Student: The target is an LprI-like lysozyme inhibitor N-terminal domain-containing protein from Erwinia, with this sequence: MKKYHLMVTFLFAMFVSGTWASAKDNNLPCMGFSHTVEVSACMFDLAESKKEAYTKEYKVYLGTITTKEERPYDKVVIANLVREARKNWDIYNEKECRAEASIYEEDSYGFNDKYNSCLIKHYDERIKYYRENKF

The starting binder is a 118-residue nanobody: EVQLVESGGGLVQPGGSLTLSCAASGFTVSDYHMAWYRQAPGKKRELVAAIDSKGVIWYMDSVKGRFTISRDNAKNSVYLQMNSLRAEDTAVYYCARLIFTPGGYRSWGQGTLVTVSS

The predicted pose of the binder on its target:
Amino acid sequence: MKKYHLMVTFLFAMFVSGTWASAKDNNLPCMGFSHTVEVSACMFDLAESKKEAYTKEYKVYLGTITTKEERPYDKVVIANLVREARKNWDIYNEKECRAEASIYEEDSYGFNDKYNSCLIKHYDERIKYYRENKF
Amino acid sequence: EVQLVESGGGLVQPGGSLTLSCAASGFTVSDYHMAWYRQAPGKKRELVAAIDSKGVIWYMDSVKGRFTISRDNAKNSVYLQMNSLRAEDTAVYYCARLIFTPGGYRSWGQGTLVTVSS
Repeated sequence: MKKYHLMVTFLFAMFVSGTWASAKDNNLPCMGFSHTVEVSACMFDLAESKKEAYTKEYKVYLGTITTKEERPYDKVVIANLVREARKNWDIYNEKECRAEASIYEEDSYGFNDKYNSCLIKHYDERIKYYRENKF
Repeated sequence: EVQLVESGGGLVQPGGSLTLSCAASGFTVSDYHMAWYRQAPGKKRELVAAIDSKGVIWYMDSVKGRFTISRDNAKNSVYLQMNSLRAEDTAVYYCARLIFTPGGYRSWGQGTLVTVSS
């Protein structure tokens, strides 16, 4: 519920002068291309890269639960709920990002950029959750 | 069944030219964003040139003025004319149908090897 993702990015660019003017480029590496196909390809590739990172962090997160030697029955219940939560989160992520993009025609550059931007943001937030949450 | 078949690759000296062809079946090329990618050994696949469904063309900076993408809707084909070839253009070249919704980039050809060497 915290706005720390945006605040952390803002804090790294906290000087309003020159650093503020450049801070937004750090969050959108595909911005600055002059062509829509180039932006859309870049955003798609970045979203796929984030999906890969998210998948790896999920496996690490799940592994920290399943390899603990304490209370085996707690491990099974927790691991099953974590697997189910990921399944539901993947569905949520797809539907919410499609909804955000649907102000554009499907298959347009506008749709694709909005959809993939949403995915990138959500994967980053979920990766942070996996890295920080402990059982 | 969607198929993309690249051809026209080969061995060429620096400064030479090649024309790559991509024959498409199972869909109409003018309805989609079409592109050429390349992959040099040990490197990631990179976008070289694209022609979108509205006919708008894009090139990566290093090939501008040397490469020309085109399509022939009657032959359902996409071409890459490559002139003034350099050693750094050596790669496997792939034709792609770009679909930027979930599951995009799944329509790849098998690739055609371009080698620029003395």

How does it sit on the target?

Tutor: All structures and binding effects here are computed, and none of these binders has been made or tested. Numbering runs sequentially along each chain, without an antibody scheme.

In the binder's CDR3 loop, Phe100 lies against the target's helical residues Ser40, Ala41, Phe44, Tyr109 and Asn112, while Pro102 rests on target Tyr115. His33 in CDR1 and Asp52 in CDR2 both meet target Tyr109, the aspartate through a hydrogen bond. Also in CDR2, Ala50 touches target Val37, and Trp58 covers target Val37 and Glu38.

Student: Does p.Asp52Arg make this a better or a worse binder?

Tutor: A worse one, by prediction. Asp52 hydrogen-bonds to target Tyr109, whereas the arginine variant has no reliable placement. A long, positive side chain probably cannot stand in for a short, negative one here. The starting design remains the template, meaning the best design so far, on which each variant is built.

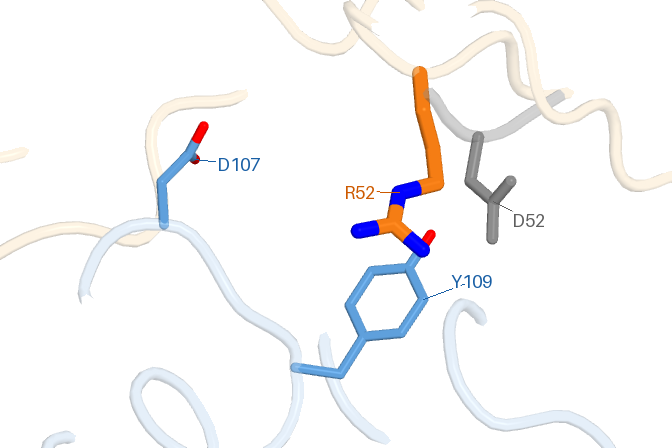
The p.Asp52Arg site, with the old side chain in gray, the new one in orange, and target Asp107 and Tyr109 in blue. Each close-up shows one of several predicted models, with close polar atoms joined by dashes; only those that persist from model to model count as bonds in the text.

Student: Relative to the template, would p.Trp58Asn be expected to raise or lower binding?

Tutor: Lower it, most likely. Tryptophan spreads its rings over target Val37 and Glu38, and with asparagine the binder's position becomes uncertain. The shorter side chain may not reach that patch.

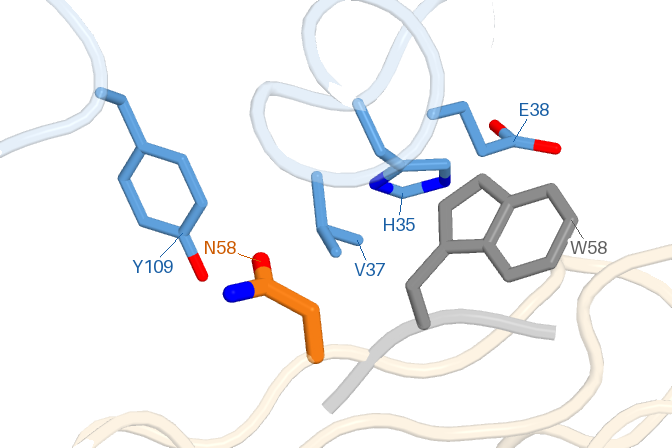
The p.Trp58Asn mutation beside target His35, Val37, Glu38 and Tyr109.

Student: What happens to binding with p.Phe100Tyr?

Tutor: It is predicted to weaken. The phenylalanine ring fits against target Ser40, Ala41, Phe44, Tyr109 and Asn112, but the tyrosine variant finds no convincing fit. Perhaps the added hydroxyl lacks room or a polar partner.

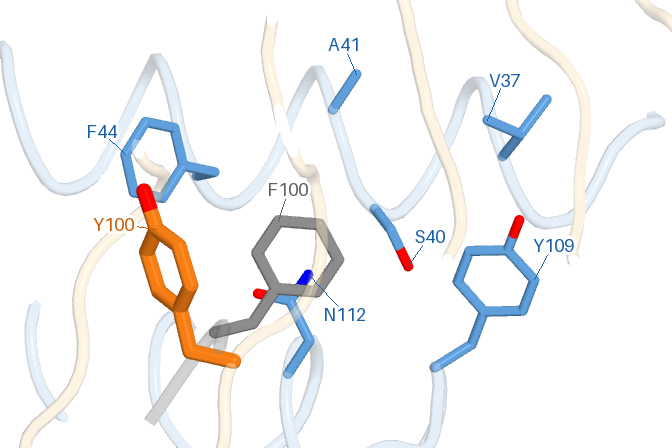
The p.Phe100Tyr mutation among target Ser40, Ala41, Phe44, Tyr109 and Asn112.

Student: Does p.Thr101Phe make this a weaker binder?

Tutor: Yes, a weaker one, as modelled. Thr101 in CDR3 only grazes target Glu106, Asp107 and Asn112. The variant's contacts cannot be assigned reliably, but a bulky hydrophobic ring seems a poor match for those polar neighbors.

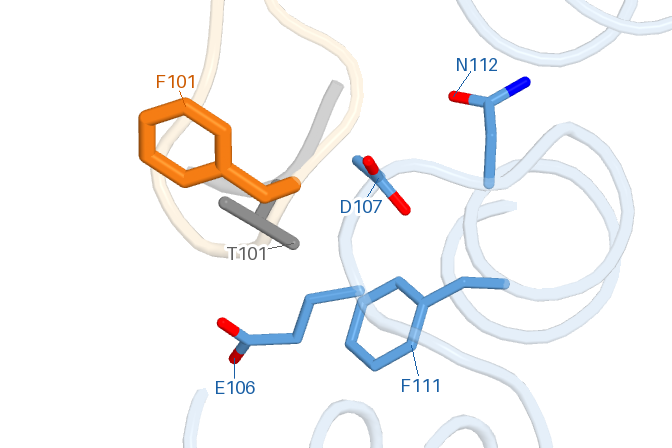
The p.Thr101Phe mutation near target Glu106, Asp107, Phe111 and Asn112.

Student: Does p.Thr101Gly weaken binding?

Tutor: No, it strengthens predicted binding. In place of threonine's glancing contacts, Gly101 makes a backbone hydrogen bond to target Asn112. The binder shifts, and its Arg106 now hydrogen-bonds to the backbone of target Ala41 and leans on target Phe44. Having no side chain, glycine may let the loop settle more closely. This variant becomes the template.

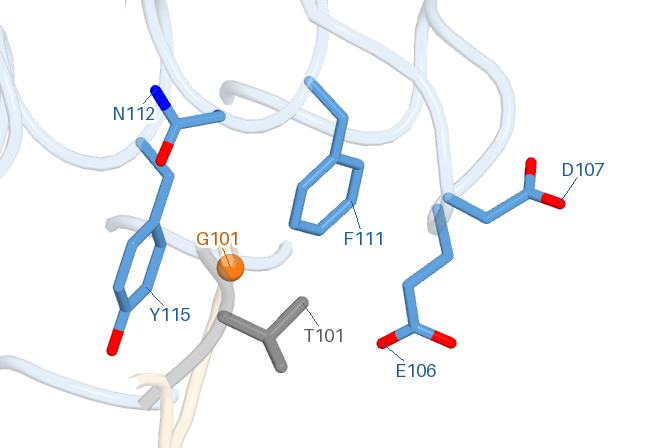
The p.Thr101Gly mutation with target Glu106, Asp107, Asn112 and Tyr115.

Student: Is the binder better or worse with p.Phe100Asp?

Tutor: Far worse, the prediction says. In this template, Phe100 contacts target Val37, Ser40, Ala41, Tyr109 and Asn112, and no dependable complex emerges with aspartate. Losing the ring and putting a charge against a partly nonpolar surface are both plausible costs.

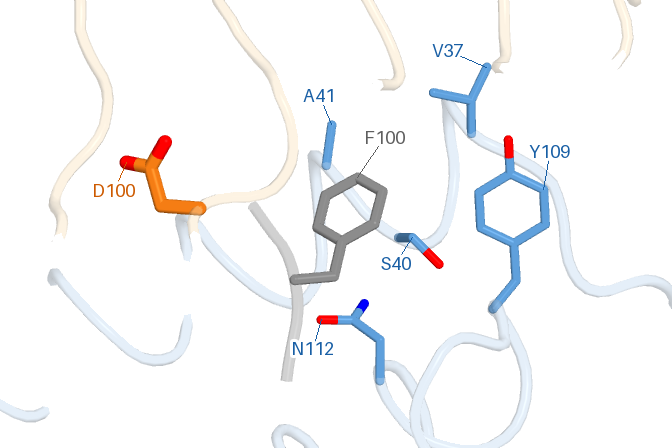
The p.Phe100Asp variant laid onto the template's pose, with target Val37, Ser40, Ala41, Tyr109 and Asn112.

Student: Would p.His33Phe together with p.Phe100Met raise or lower binding?

Tutor: Lower it sharply, by prediction. Binder His33 and Phe100 both touch target Tyr109, with Phe100 also covering the patch around target Ala41. The double variant cannot be placed with confidence, and neither mutation can be blamed alone.

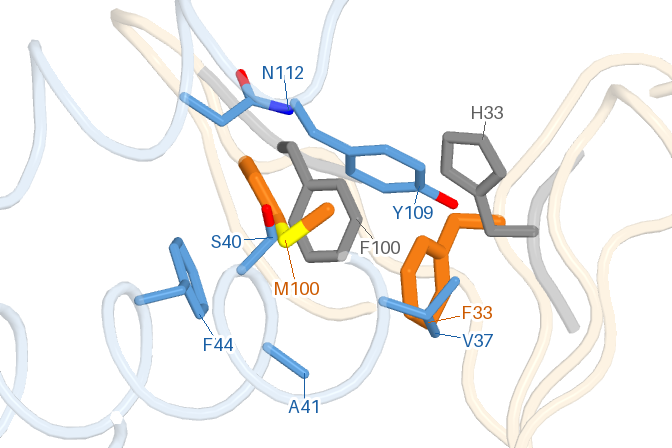
The p.His33Phe and p.Phe100Met mutations with target Val37, Ala41, Phe44, Tyr109 and Asn112.

Student: What happens if we go with p.His33Leu?

Tutor: Predicted binding improves greatly. Histidine rests on target Tyr109, whereas leucine meets target Val37, a natural partner for an aliphatic side chain. Binder Leu47, in the framework, joins it there. Binder Lys54 gains a salt bridge with target Glu105, and binder Phe100 a backbone hydrogen bond to target Asn116.

In exchange, Phe100 leaves target Val37 and Tyr109, and binder Asp52 loses its hydrogen bond to that tyrosine. The benefit probably reflects this whole rearrangement. The template now carries Leu33 and Gly101.

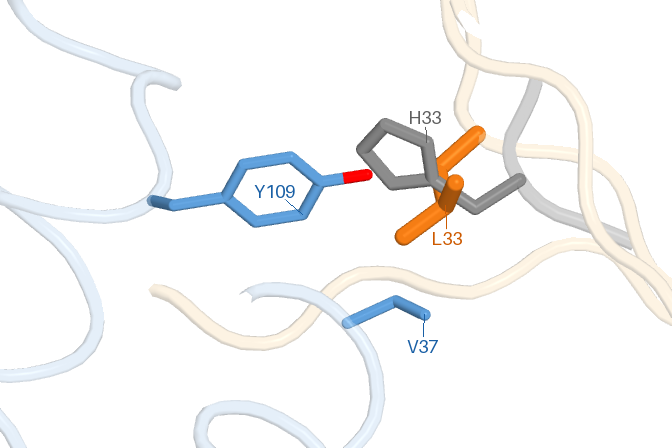
The p.His33Leu mutation beside target Val37 and Tyr109.

Student: Do p.Phe100Met and p.Pro102Ala together make it a weaker binder?

Tutor: Yes, a much weaker one, as computed. Phe100 now sits against target Ser40, Ala41, Phe44 and Asn112, and Pro102 against target Arg98, Phe111 and Tyr115. The variant has no trustworthy pose. Replacing both rings may cost shape complementarity and loop rigidity, though their shares cannot be separated.

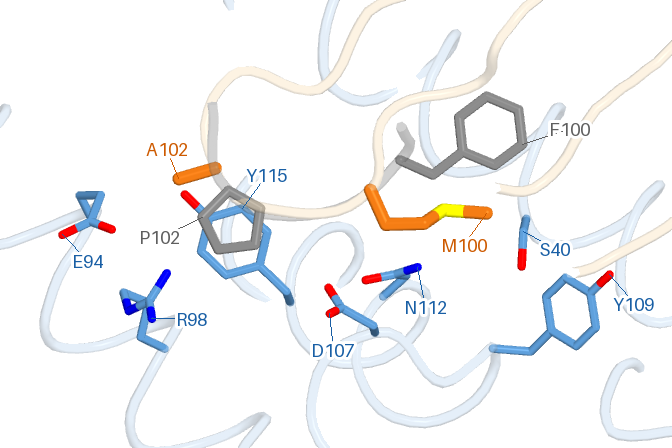
The p.Phe100Met and p.Pro102Ala variant laid onto the template's pose, with target Ser40, Arg98, Asn112 and Tyr115.

Student: Does p.Asp52Asn weaken binding?

Tutor: Yes, the predicted loss is large. Both aspartate and asparagine only brush target Tyr109, so the contacts do not explain it. Since arginine also fares poorly here, the negative charge may matter.

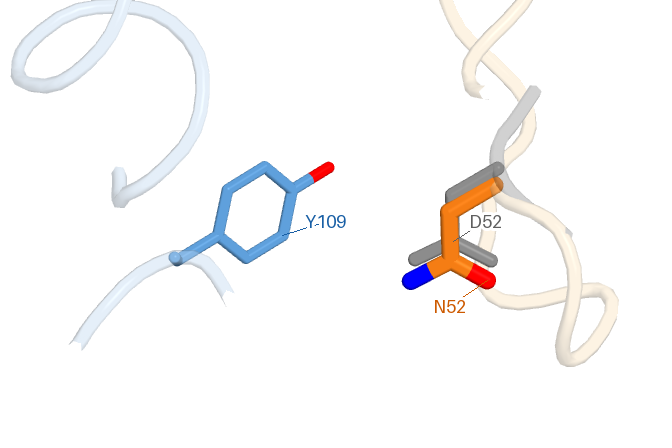
The p.Asp52Asn mutation next to target Tyr109.

Student: On the current template, does p.Phe100Tyr give a better or a worse binder?

Tutor: A far worse one, as modelled. Tyrosine keeps phenylalanine's contacts with target Ser40, Ala41, Phe44 and Asn112, and its backbone hydrogen bond to target Asn116. However, binder Leu33 comes away from target Val37. Accommodating the hydroxyl may carry a cost even when the local contacts look alike.

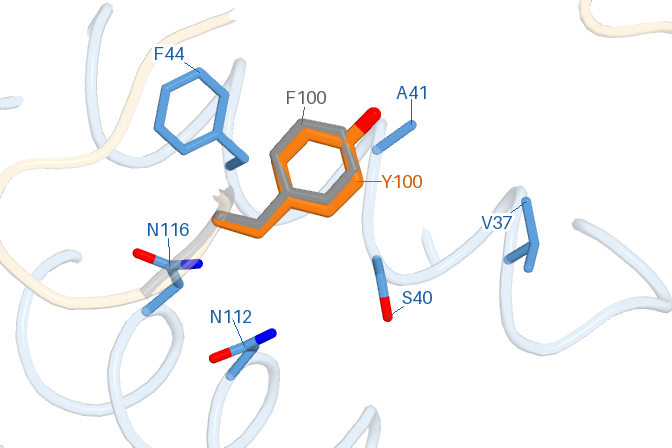
The p.Phe100Tyr mutation with target Val37, Ser40, Ala41, Phe44, Asn112 and Asn116.

Student: Would p.Ile99Asn with p.Arg106Pro be expected to raise or lower binding?

Tutor: Lower it, most likely by a lot. Binder Arg106 forms a salt bridge with target Asp45 in this template, while proline lies against target Phe44 instead. Binder position 99 trades a faint contact with that phenylalanine for faint ones with target Asp107 and Asn112, and the nanobody docks differently. The lost charge pair could contribute, but either mutation might reshape CDR3.

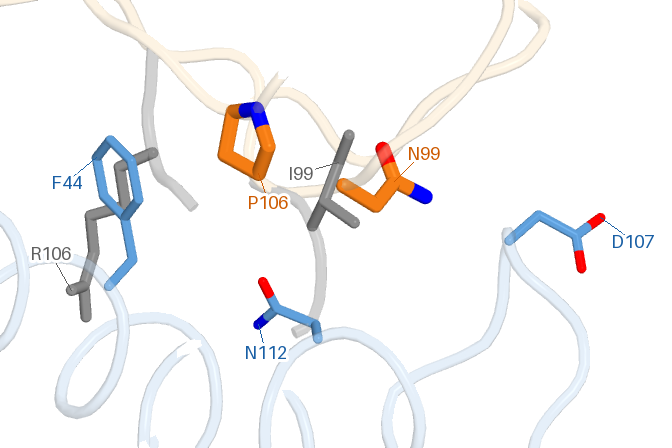
The p.Ile99Asn and p.Arg106Pro mutations, with the template laid onto the new pose, near target Phe44, Asp107 and Asn112.

Student: What happens with p.Leu33Asn plus p.Gly101Tyr?

Tutor: Computed binding gets much weaker. In the template, Leu33 contacts target Val37, and Gly101 now only skims target Asn112 and Tyr115. The variant's arrangement is unresolved. One mutation makes a hydrophobic contact polar and the other adds bulk to the loop, so either could be responsible.

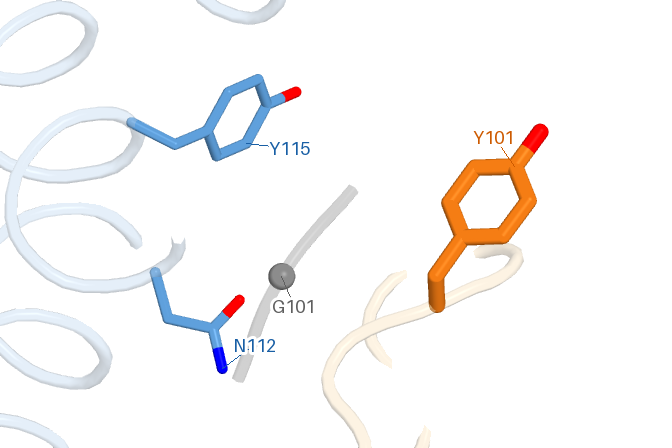
The p.Gly101Tyr mutation, with the variant laid onto the template's pose, near target Asn112 and Tyr115.

Student: Is it a weaker binder with p.Gly101Gln alone?

Tutor: Yes, far weaker in the prediction. Glutamine replaces glycine's light contacts with equally marginal ones to target Glu106, Asp107 and Asn112. Binder Asp52 regains its hydrogen bond to target Tyr109, but the binder's Lys54 and Phe100 lose their respective bonds to target Glu105 and Asn116. This suggests that a side chain at 101 disturbs how the whole binder sits.

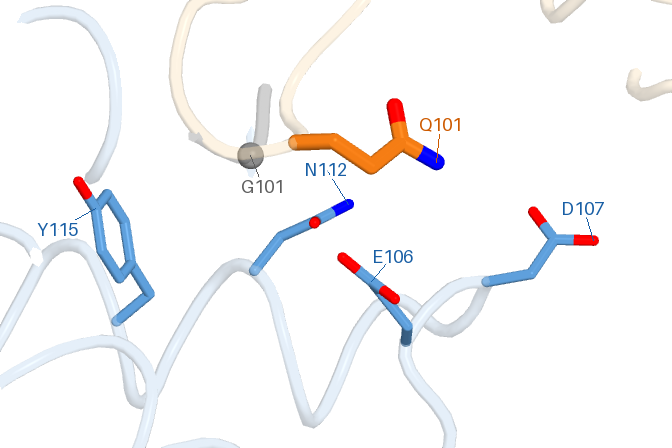
The p.Gly101Gln mutation near target Glu106, Asp107, Asn112 and Tyr115.

Student: Does combining p.Trp58Gln and p.Tyr105Phe weaken binding?

Tutor: No, it is predicted to strengthen it. Trp58 hydrogen-bonds to target His35 and covers target Val37 and Glu38. Gln58 still touches that valine, and it hydrogen-bonds to the backbone of target Thr36 and Val37 and to the side chains of target Thr36 and Tyr109. In the binder's framework, Met60 settles against target His35 and Glu38, and Asp61 hydrogen-bonds to the same histidine.

Glutamine is longer than asparagine, which may bring its amide within reach of these partners. Either ring at binder position 105 hardly meets target Phe44, so the visible changes center on 58, but no variant isolates either mutation. Both enter the template.

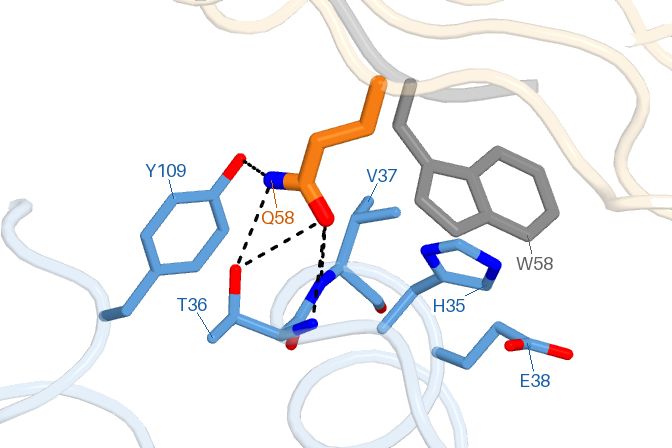
The p.Trp58Gln mutation among target His35, Thr36, Val37, Glu38 and Tyr109.

Student: Does p.Gly104Ile make a better or a worse binder?

Tutor: A far worse one, by prediction. Gly104 has only slight contact with target Phe44, and the isoleucine variant has no well-defined placement. A branched side chain may crowd CDR3 or prevent a backbone shape that glycine allows. The template stays as it is.

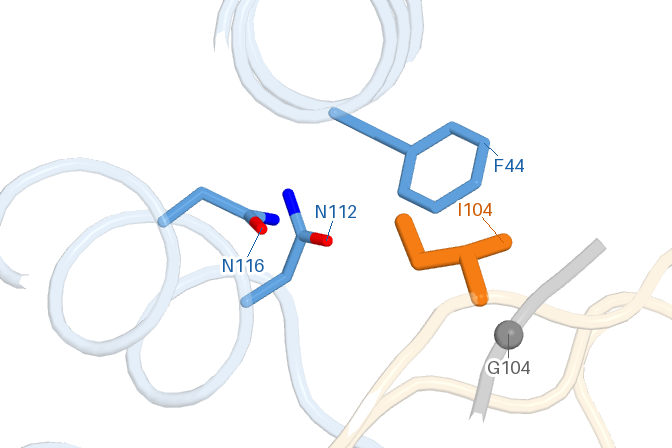
The p.Gly104Ile mutation near target Phe44, Asn112 and Asn116.

Student: Which design comes out best overall?

Tutor: The one carrying p.His33Leu, p.Trp58Gln, p.Thr101Gly and p.Tyr105Phe. It is predicted to bind far better than the start, and its interface is modelled with confidence. Its sequence is: EVQLVESGGGLVQPGGSLTLSCAASGFTVSDYLMAWYRQAPGKKRELVAAIDSKGVIQYMDSVKGRFTISRDNAKNSVYLQMNSLRAEDTAVYYCARLIFGPGGFRSWGQGTLVTVSS

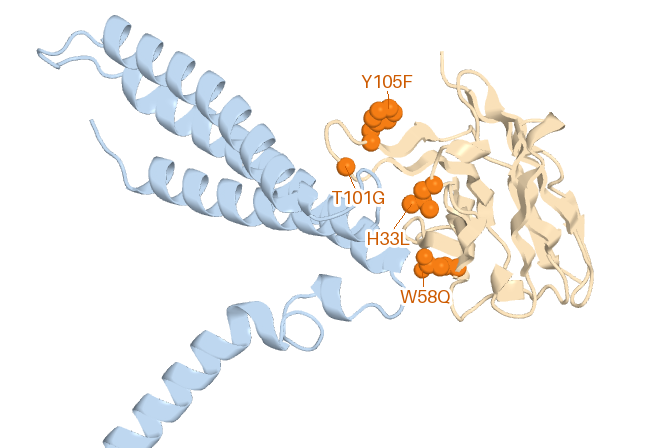
The whole final complex, with the target in pale blue, the binder in pale orange, and side chains that differ from the start as orange spheres.

Student: So what does this target want from a binder?

Tutor: The predictions favor a CDR3 that fits closely against the target's helices. That means phenylalanine at 100 against target Ser40, Ala41, Phe44 and Asn112, and glycine at 101, whose backbone bonds to target Asn112 in the final design. Binder Pro102 rests on target Arg98, Phe111 and Tyr115, and binder Arg106 pairs with target Asp45, although neither is varied alone.

Around target Val37, they favor nonpolar contacts from binder Leu47 and Ala50, with glutamine at 58 supplying hydrogen bonds and binder residues 59 to 61 engaging target His35. Leucine is preferred at 33, where it finally rests on target Tyr109, and binder Lys54 offers a positive charge to target Glu105.

They disfavor a hydroxyl or a negative charge at binder position 100, added bulk at 101 or 104, and a short amide at 58. They also disfavor exchanging binder Asp52 for arginine or asparagine, so even a residue with little direct contact can be worth keeping.